A tryptophan, the bulkiest of the amino acids, stands in the helical site considered here on a bacterial kinesin light chain. The binder is a nanobody, numbered sequentially along its chain rather than by an antibody scheme. All structures and binding outcomes below are computed, not measured.

Target sequence: MAETLRAQGDLDGARRFQENVLEVRRRVLGEEHPNTLTSMNNLASTLKAQGDLEGARELIEKALEVRRRVLGEKHPNTTSSQWNLLQTLIAQKETAAANTLKTELAWLRAADPTRLSAGQKKIRSMLGFDDED

Starting nanobody: EVQLVESGGGLVQAGGFLRLSCELRGSISSTDSVAWFRQAPGKEREFVAGMITESLKVEFVKGRFTISRDNAKSTVYLQMSSLKPEDTAIYFCARLDDGPGGGGGVSKMYWGRGTQVTVSS

Backbone model:
């Protein structure tokens, strides 16, 4: 119980800091700057941990839209955003949308592991694709 | 282990100046942000200033408090000027471990123990 209350206080602090960081990055760097997108995804993770799934989804979808266009579908940062959105959709019980994202990530199954980032390898493992190596 | 060690607090008269220091010890990721918060008696802890990158900062007490960083010393500063009695608080340095930017893990706040700033008259 005491650990849960401390963790909630840490999440509140993180959220306040991250909201301020995002606001400044939007203004100074612009909405589509890589660092602004990172701030969106990081704040989304904090919101998700606090139970604000709709707020988290909104930020992740915006960041993913830009990353797909600018970085491409196989870029590690795009994969990370897809994974974050997938976890959010699962938590919202949006089964059809979640399955669509799983299909988008299916390329990880056949990908050369030496060409994947550490984060992509972890996501590949969490999706159950390790047995194909 | 990550540690943040604040120093530079004390008693100062209104209108005065202080520089708070926060030494960052342990493993520090380039995606980590550092910030100063303060907590006055009976109030919630509030954000004061943050350093997102070496060159990008957020300052909410505009014109009076300035955040800066010395990477060679792994130290973040809060320069406080034109101090007022309402600035009296415990000032905390904080580090946000944001992870890899894809949202795969929960961000974690690391707090220092705080340094007291008391502004008299």
């Amino acid at each position: 119980m005491a650990e849960t209350l401390r963790a909630q206080g840490d999440l509140d602090g993180a959220r306040r800091f991250q909201e301020n960081v995002l606001e400044v990055r939007r203004r100074v760097l612009g909405e589509e700057h890589p660092n602004t997108l990172t701030s969106m995804n990081n704040l989304a993770s904090t919101l998700k941990a606090q139970g604000d799934l709709e707020g988290a989804r909104e930020l992740i979808e915006k960041a993913l839209e830009v990353r797909r266009r600018v970085l491409g579908e196989k870029h590690p940062n795009t994969t990370s955003s897809q994974w974050n959105l997938l976890q959010t959709l699962i938590a919202q019980k949006e089964t059809a949308a979640a399955n669509t994202l799983k299909t988008e990530l299916a390329w990880l199954r056949a990908a050369d592991p030496t060409r994947l980032s550490a984060g992509q390898k972890k996501i590949r493992s969490m999706l159950g694709f390790d047995d194909e190596d | 282990e990550v540690q943040l060690v604040e120093s530079g607090g004390g008693l100062v008269q209104a209108g005065g100046f202080l520089r708070l220091s926060c030494e960052l010890r342990g493993s520090i990721s380039s995606t980590d942000s550092v910030a100063w918060f303060r907590q006055a008696p009976g109030k919630e802890r509030e954000f004061v200033a943050g350093m997102i990158t070496e060159s990008l900062k957020v300052e909410f007490v505009k014109g009076r408090f300035t955040i800066s960083r010395d990477n060679a010393k792994s130290t973040v500063y809060l320069q406080m000027s034109s101090l007022k009695p309402e600035d009296t608080a415990i000032y905390f340095c904080a580090r946000l471990d944001d992870g890899p930017g894809g949202g795969g893990g929960v961000s974690k706040m690391y707090w220092g123990r705080g340094t007291q700033v008391t502004v008299s008259s």

The starting design, which has no reliably predicted position on the target, serves as the current lead until a variant surpasses it. Substitutions always refer to the nanobody.

## Variant 1: A35N and V106F

A35N in CDR1 and V106F in CDR3 are together expected to lower affinity. One adds a polar amide and the other an aromatic ring, but neither design docks convincingly, so contacts cannot explain the decline.

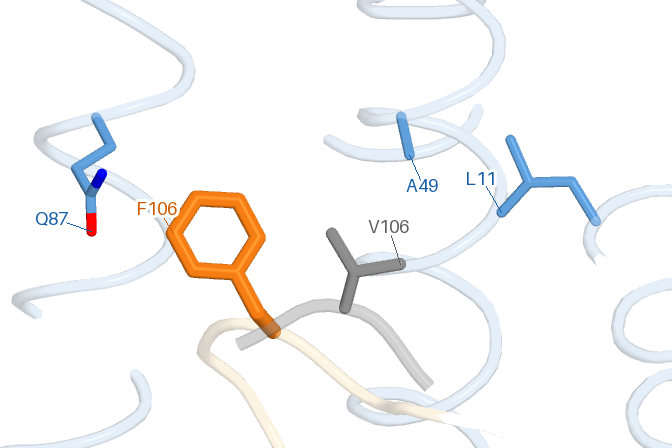
V106F near target L11, A49 and Q87, with the old side chain gray, the new one orange and target residues blue. The close-ups each come from a single predicted structure, whose polar contacts are dashed; the text goes by what most predictions agree on, which may be fewer bonds.

## Variant 2: V106F and S107D

The change is V106F with S107D, and the predicted verdict is destabilizing for binding. The CDR3 ring now has an acidic neighbor, and the placement remains uncertain. V106F appears in both setbacks but never alone, so it cannot be singled out.

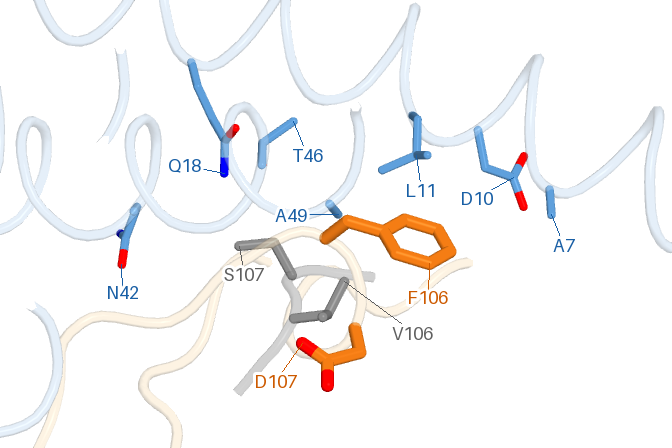
V106F and S107D near target L11, Q18, N42 and T46.

## Variant 3: A35I and L56Y

The variant with A35I and L56Y behaves in the model as a compromised binder. Enlarging these CDR1 and CDR2 side chains yields no dependable complex in which to seek a cause.

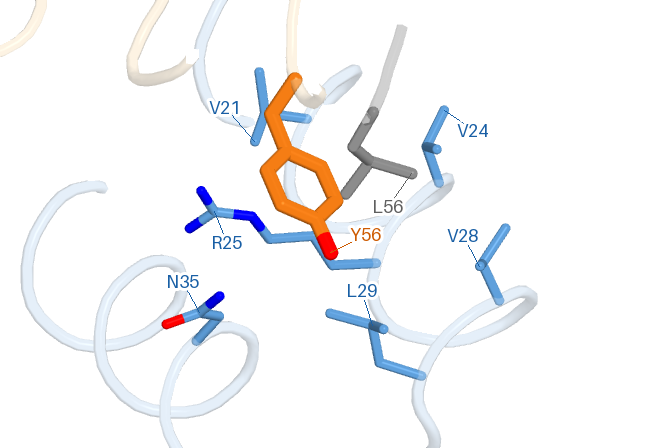
L56Y near target V24, R25, V28 and L29.

## Variant 4: G50A and I52D

Predicted affinity following G50A and I52D turns out about unchanged, and neither is kept. CDR2 gains a methyl group and trades a hydrophobe for an acid, but a tie between two uncertain complexes says little about either position.

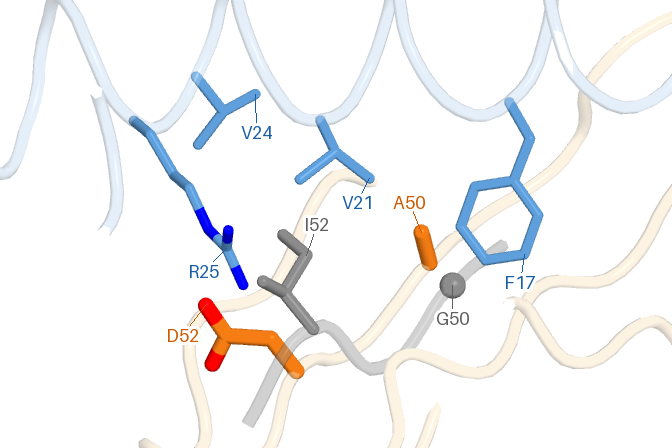
G50A and I52D near target F17, V21, V24 and R25.

## Variant 5: V58I and G104F

V58I and G104F, compared with the current lead, produce tighter predicted binding, and a well-defined complex appears. In CDR2, I58 rests against target N20 and V24. In CDR3, F104 puts a ring where glycine had no side chain, meeting target G119, K122, I123 and M126.

Burying nonpolar surface at two separate patches plausibly fixes the nanobody in place, though the credit cannot be divided. Both substitutions carry forward.

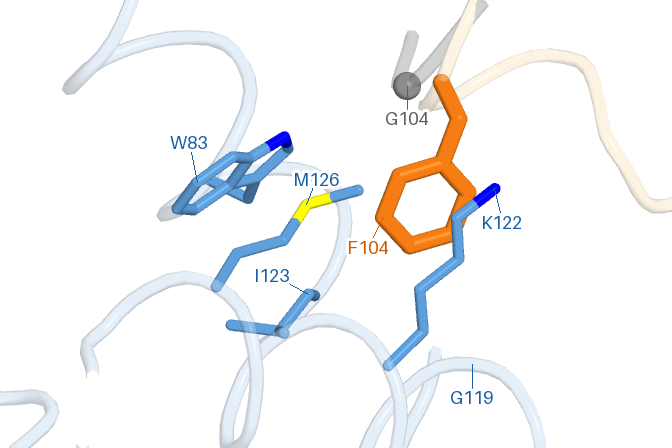
G104F among target W83, G119, K122, I123 and M126.

## Variant 6: T53D

Relative to the current lead, T53D makes the nanobody a better predicted binder. Neither residue at this CDR2 position touches the target consistently. Elsewhere, binder V106 gains contact with target S45, while binder L56 leaves target V24 and binder D98 loses its hydrogen bond to target N42. These shifts offer no clear explanation, but T53D is kept.

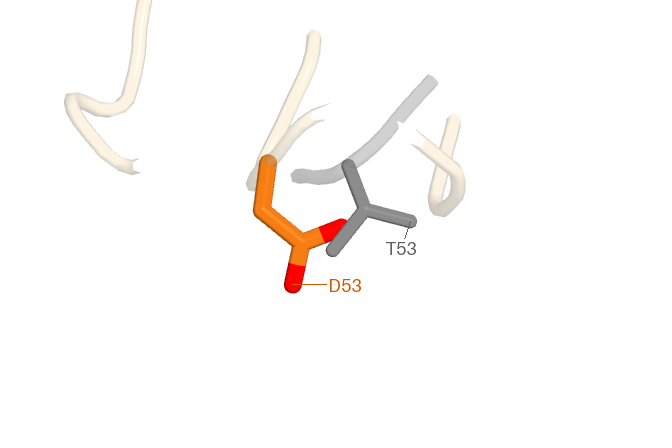
T53D, with no target residue close enough to be drawn.

## Variant 7: I58W and D98I

I58W and D98I are expected to lower affinity sharply. Before, I58 lies against target V24 and D98, in CDR3, only grazes target N42; afterward, the complex is no longer well defined. Tryptophan may be too large, or isoleucine unsuited to polar surroundings, or both.

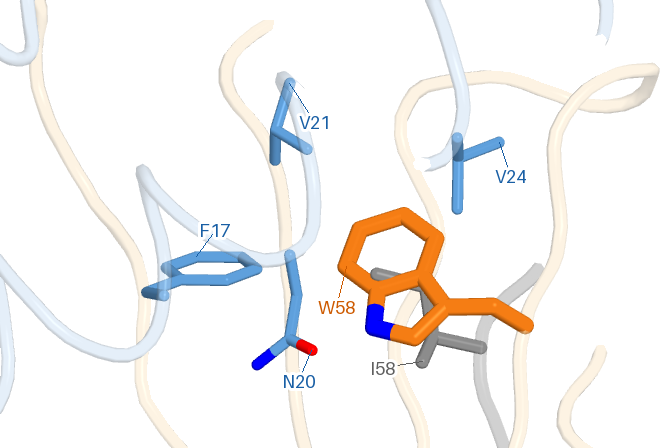
I58W near target F17, N20, V21 and V24.

## Variant 8: A35D and F104I

For A35D with F104I, the predicted verdict is strongly destabilizing. In the current lead, A35 touches target F17 and F104 nestles among target W83, G119, K122 and I123. The variant has no reliable placement. A carboxylate pressed against a phenyl ring is probably costly, and isoleucine may cover less of the other patch than phenylalanine does.

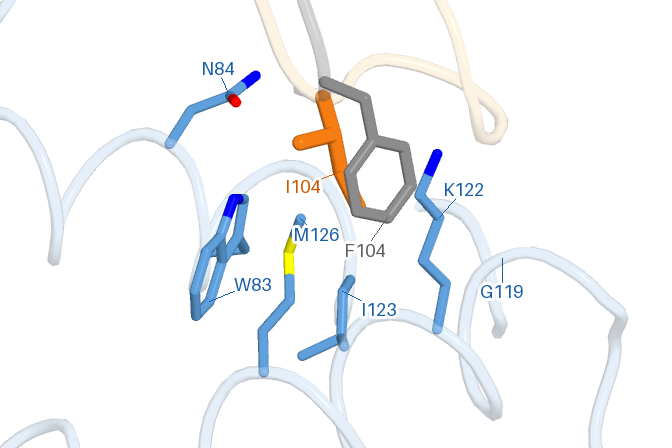
F104I near target W83, K122, I123 and M126.

## Variant 9: A35Q and F104Y

With A35Q and F104Y, the nanobody is modelled as a weaker binder. Q35 stays against target F17 and adds a hydrogen bond to its backbone, while Y104 keeps most of the ring's neighbors, exchanging target G119 for M126. Binder D98 regains its bond to target N42.

However, binder F37 loses target G13 and binder V106 loses target S45. Extra hydrogen bonds may not repay the cost of fitting larger, more polar groups into nonpolar surroundings.

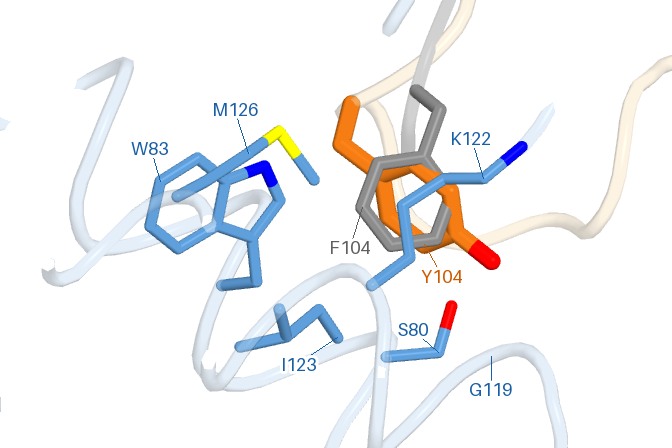
F104Y among target W83, K122, I123 and M126.

## Variant 10: G103V

Computed affinity following G103V turns out essentially the same. The CDR3 glycine brushes target S80, W83 and N84, whereas valine sits firmly against target S80 and I123, and binder D98 bonds to target N42. Meanwhile, binder L96 loses target Q18 and the backbone of binder G102 loses its hydrogen bond to target S80. Gains and losses appear to cancel, and glycine stays.

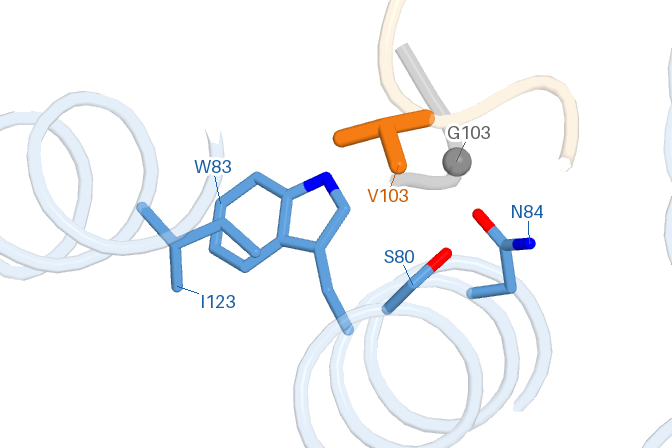
G103V near target S80, W83, N84 and I123.

## Variant 11: L96P

L96P, set against the current lead, produces much looser predicted binding. This CDR3 leucine covers target A14, F17 and Q18, and with proline no convincing complex forms. Proline has less reach, lacks a backbone NH and restricts the chain, so it may both remove packing and distort the base of the loop.

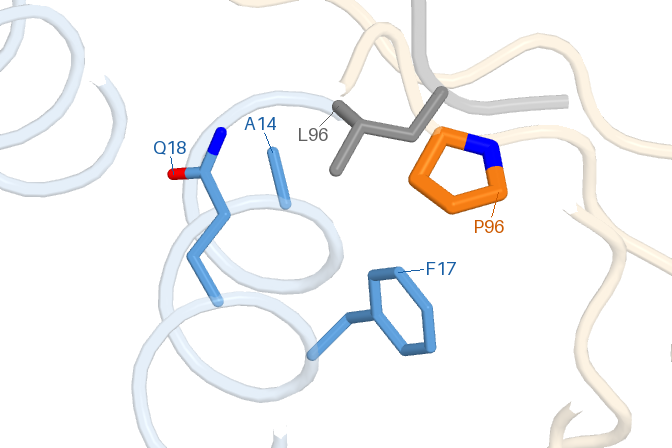
L96P near target A14, F17 and Q18.

## Variant 12: S33G and M109F

S33G and M109F make the nanobody a poorer predicted binder than the current lead. In CDR1, glycine barely reaches target F17, against which serine had rested. In CDR3, F109 keeps methionine's contacts with target G13, A14 and F17 and adds target D10.

Other contacts shuffle, with binder I52 leaving target V24 and binder I58 reaching target V21. Losing the side chain at 33 may matter, as may replacing flexible methionine with a rigid ring.

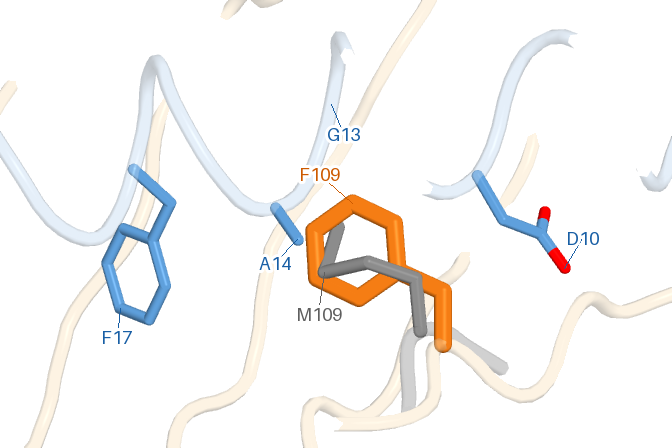
M109F near target D10, G13, A14 and F17.

## Variant 13: L56T

L56T is expected to lower affinity. The CDR2 leucine makes only glancing contact with target V28, yet with threonine the placement becomes uncertain. So light a contact hardly explains this, although a shorter, more polar residue may suit the nonpolar neighborhood less well.

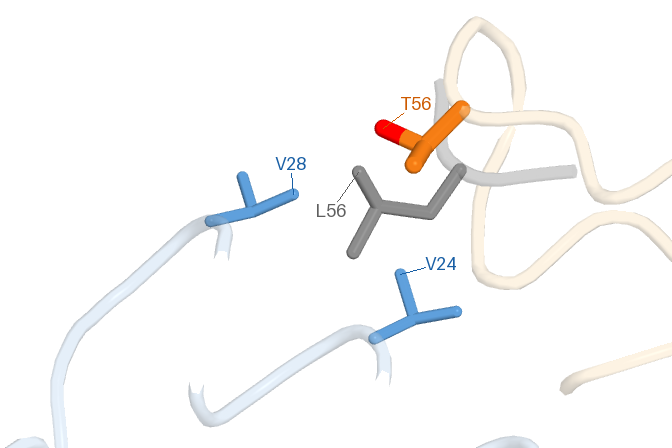
L56T near target V24 and V28.

## Variant 14: S33L

The substitution is S33L, and the predicted verdict is strongly stabilizing. Leucine meets target F17 as serine did, but offers a larger, wholly nonpolar side chain. Binder M109 loses contact with that ring, while binder D98 and the backbones of G99 and G101 gain hydrogen bonds to target N42.

Better filling of this hydrophobic space may help seat CDR3. Made alone, S33L earns the credit and joins the current lead.

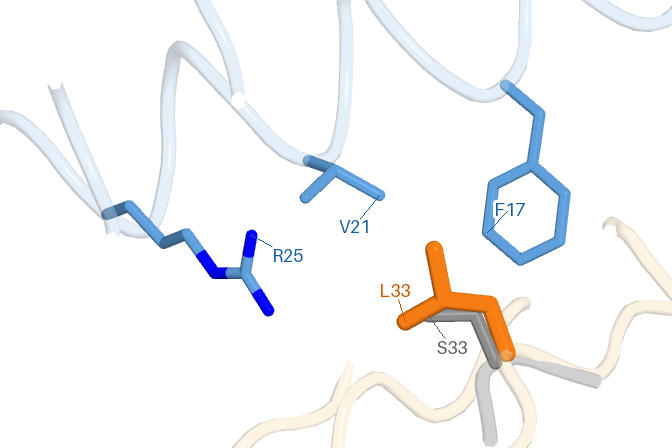
S33L near target F17, V21 and R25.

## Variant 15: D98E and G99N

The variant carrying D98E and G99N behaves computationally as an improved binder. D98 hydrogen bonds to target Q18 and N42; the longer E98 instead forms a salt bridge with target R25 and lies against target T38. N99 preserves glycine's backbone bond to target N42.

Around them, binder L33 shifts from target F17 to V21, binder L56 reaches target L29, and the backbone of binder G101 switches from target N42 to R67. The charge pairing is a plausible source of the gain, but it is not isolated. Both substitutions carry forward.

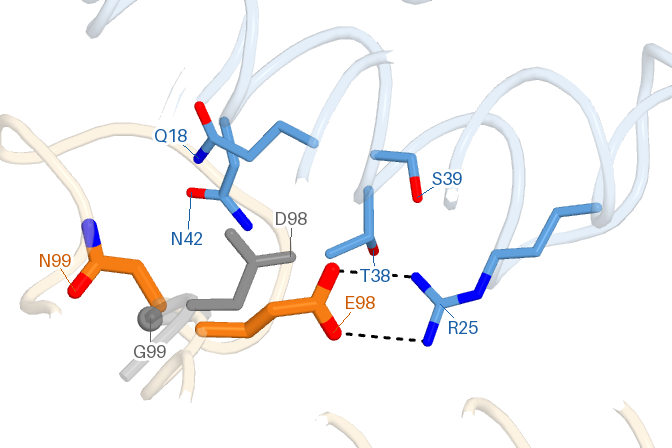
D98E and G99N near target Q18, R25, T38 and N42.

## Variant 16: L96E

Modelled affinity following L96E turns out lower. Leucine contacts target F17 and Q18, whereas glutamate gives up F17 and hydrogen bonds to target Q18 and N42. Binder R45 gains a salt bridge with target D10, but binder L56 loses target V24 and L29, and binder N99 loses its backbone bond. Together with the proline result, this suggests that leucine's nonpolar reach matters more here than added polar contacts.

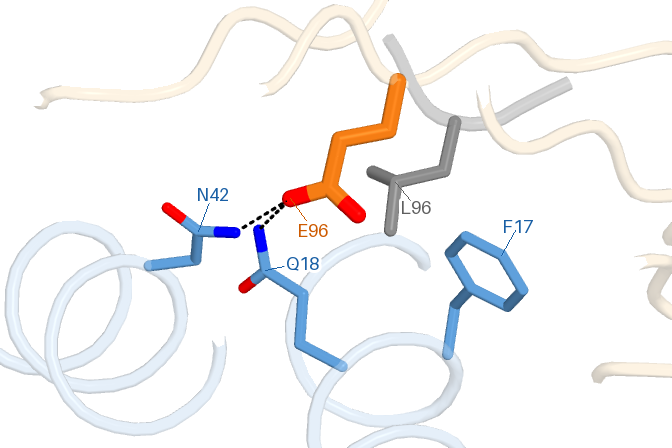
L96E near target F17, Q18 and N42.

## Variant 17: E98P and G105N

E98P and G105N produce looser predicted binding than the current lead. Proline gives up the salt bridge to target R25 and only skims target N42, while CDR3 position 105 grazes target S45 with either residue.

Binder D53, which pairs with target R25 in the current lead, also lets go, and the backbone bonds from binder N99 and G101 disappear. Some packing is gained elsewhere, but disruption of this polar network probably outweighs it.

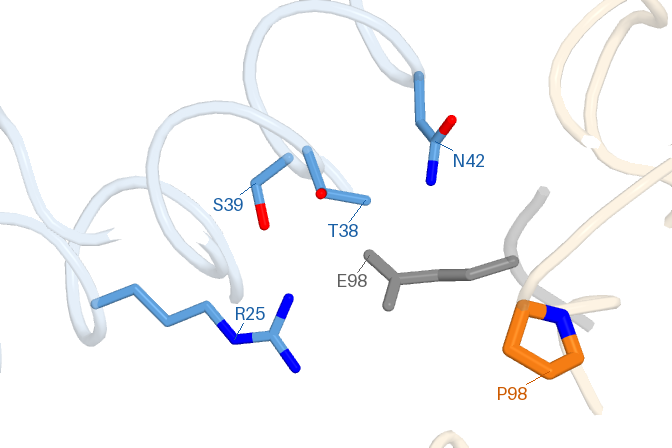
E98P near target R25, T38, S39 and N42.

## Variant 18: E98D and F104G

Relative to the current lead, E98D and F104G make a far poorer predicted binder. D98 trades the salt bridge with target R25 for hydrogen bonds to target Q18 and N42. G104 has no lasting contact, abandoning target W83, G119, K122, I123 and M126. Since earlier leads accommodate D98, the missing ring is the likelier main cause, though the two reversions are not separated.

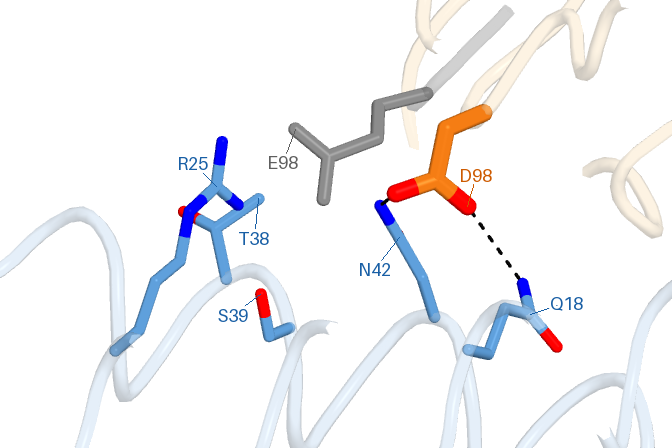
E98D near target Q18, R25, T38 and N42.

## The final design and what the target favors

The best design overall is variant 15, which combines S33L, T53D, V58I, D98E, G99N and G104F. It is predicted to bind far better than the starting nanobody, with a confidently modelled interface.

Final nanobody: EVQLVESGGGLVQAGGFLRLSCELRGSISSTDLVAWFRQAPGKEREFVAGMIDESLKIEFVKGRFTISRDNAKSTVYLQMSSLKPEDTAIYFCARLDENPGGGFGVSKMYWGRGTQVTVSS

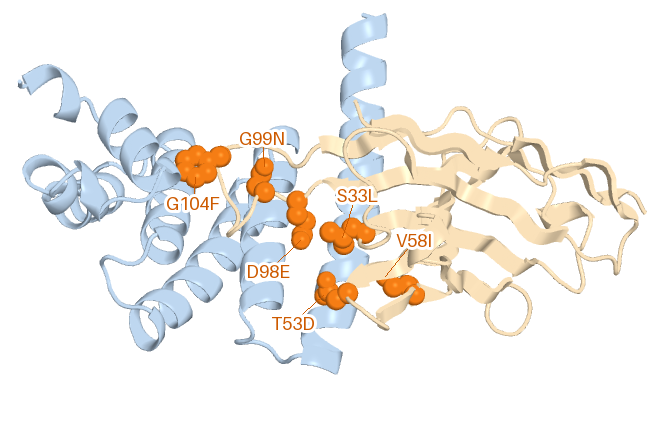
The final complex, with the target pale blue, the binder pale orange and side chains that differ from the start shown as orange spheres.

The predictions favor nonpolar coverage of two patches. Along the target helix bearing F17, V21 and V24, leucines at binder positions 33 and 96 have the clearest support from single substitutions. The binder's small A35, aliphatic I52, L56 and I58, flexible M109 and framework F37 and F47 complete that surface. At the patch around target W83, I123 and M126, the favored residue is phenylalanine at binder position 104, although every test there includes a second substitution.

Between the patches, the models favor acids at binder positions 53 and 98 facing target R25, with glutamate supplying the reach at 98. The CDR3 backbone at 99, 101 and 102 should remain free to hydrogen bond with target N42, R67 and S80.

The predictions discourage proline or glutamate at binder position 96 and threonine at 56. With less certainty, they also disfavor larger or polar residues at 35, tryptophan at 58, loss of the acid at 98 and loss of the ring at 104. Added hydrogen bonds are not expected to help this interface when they cost it nonpolar packing.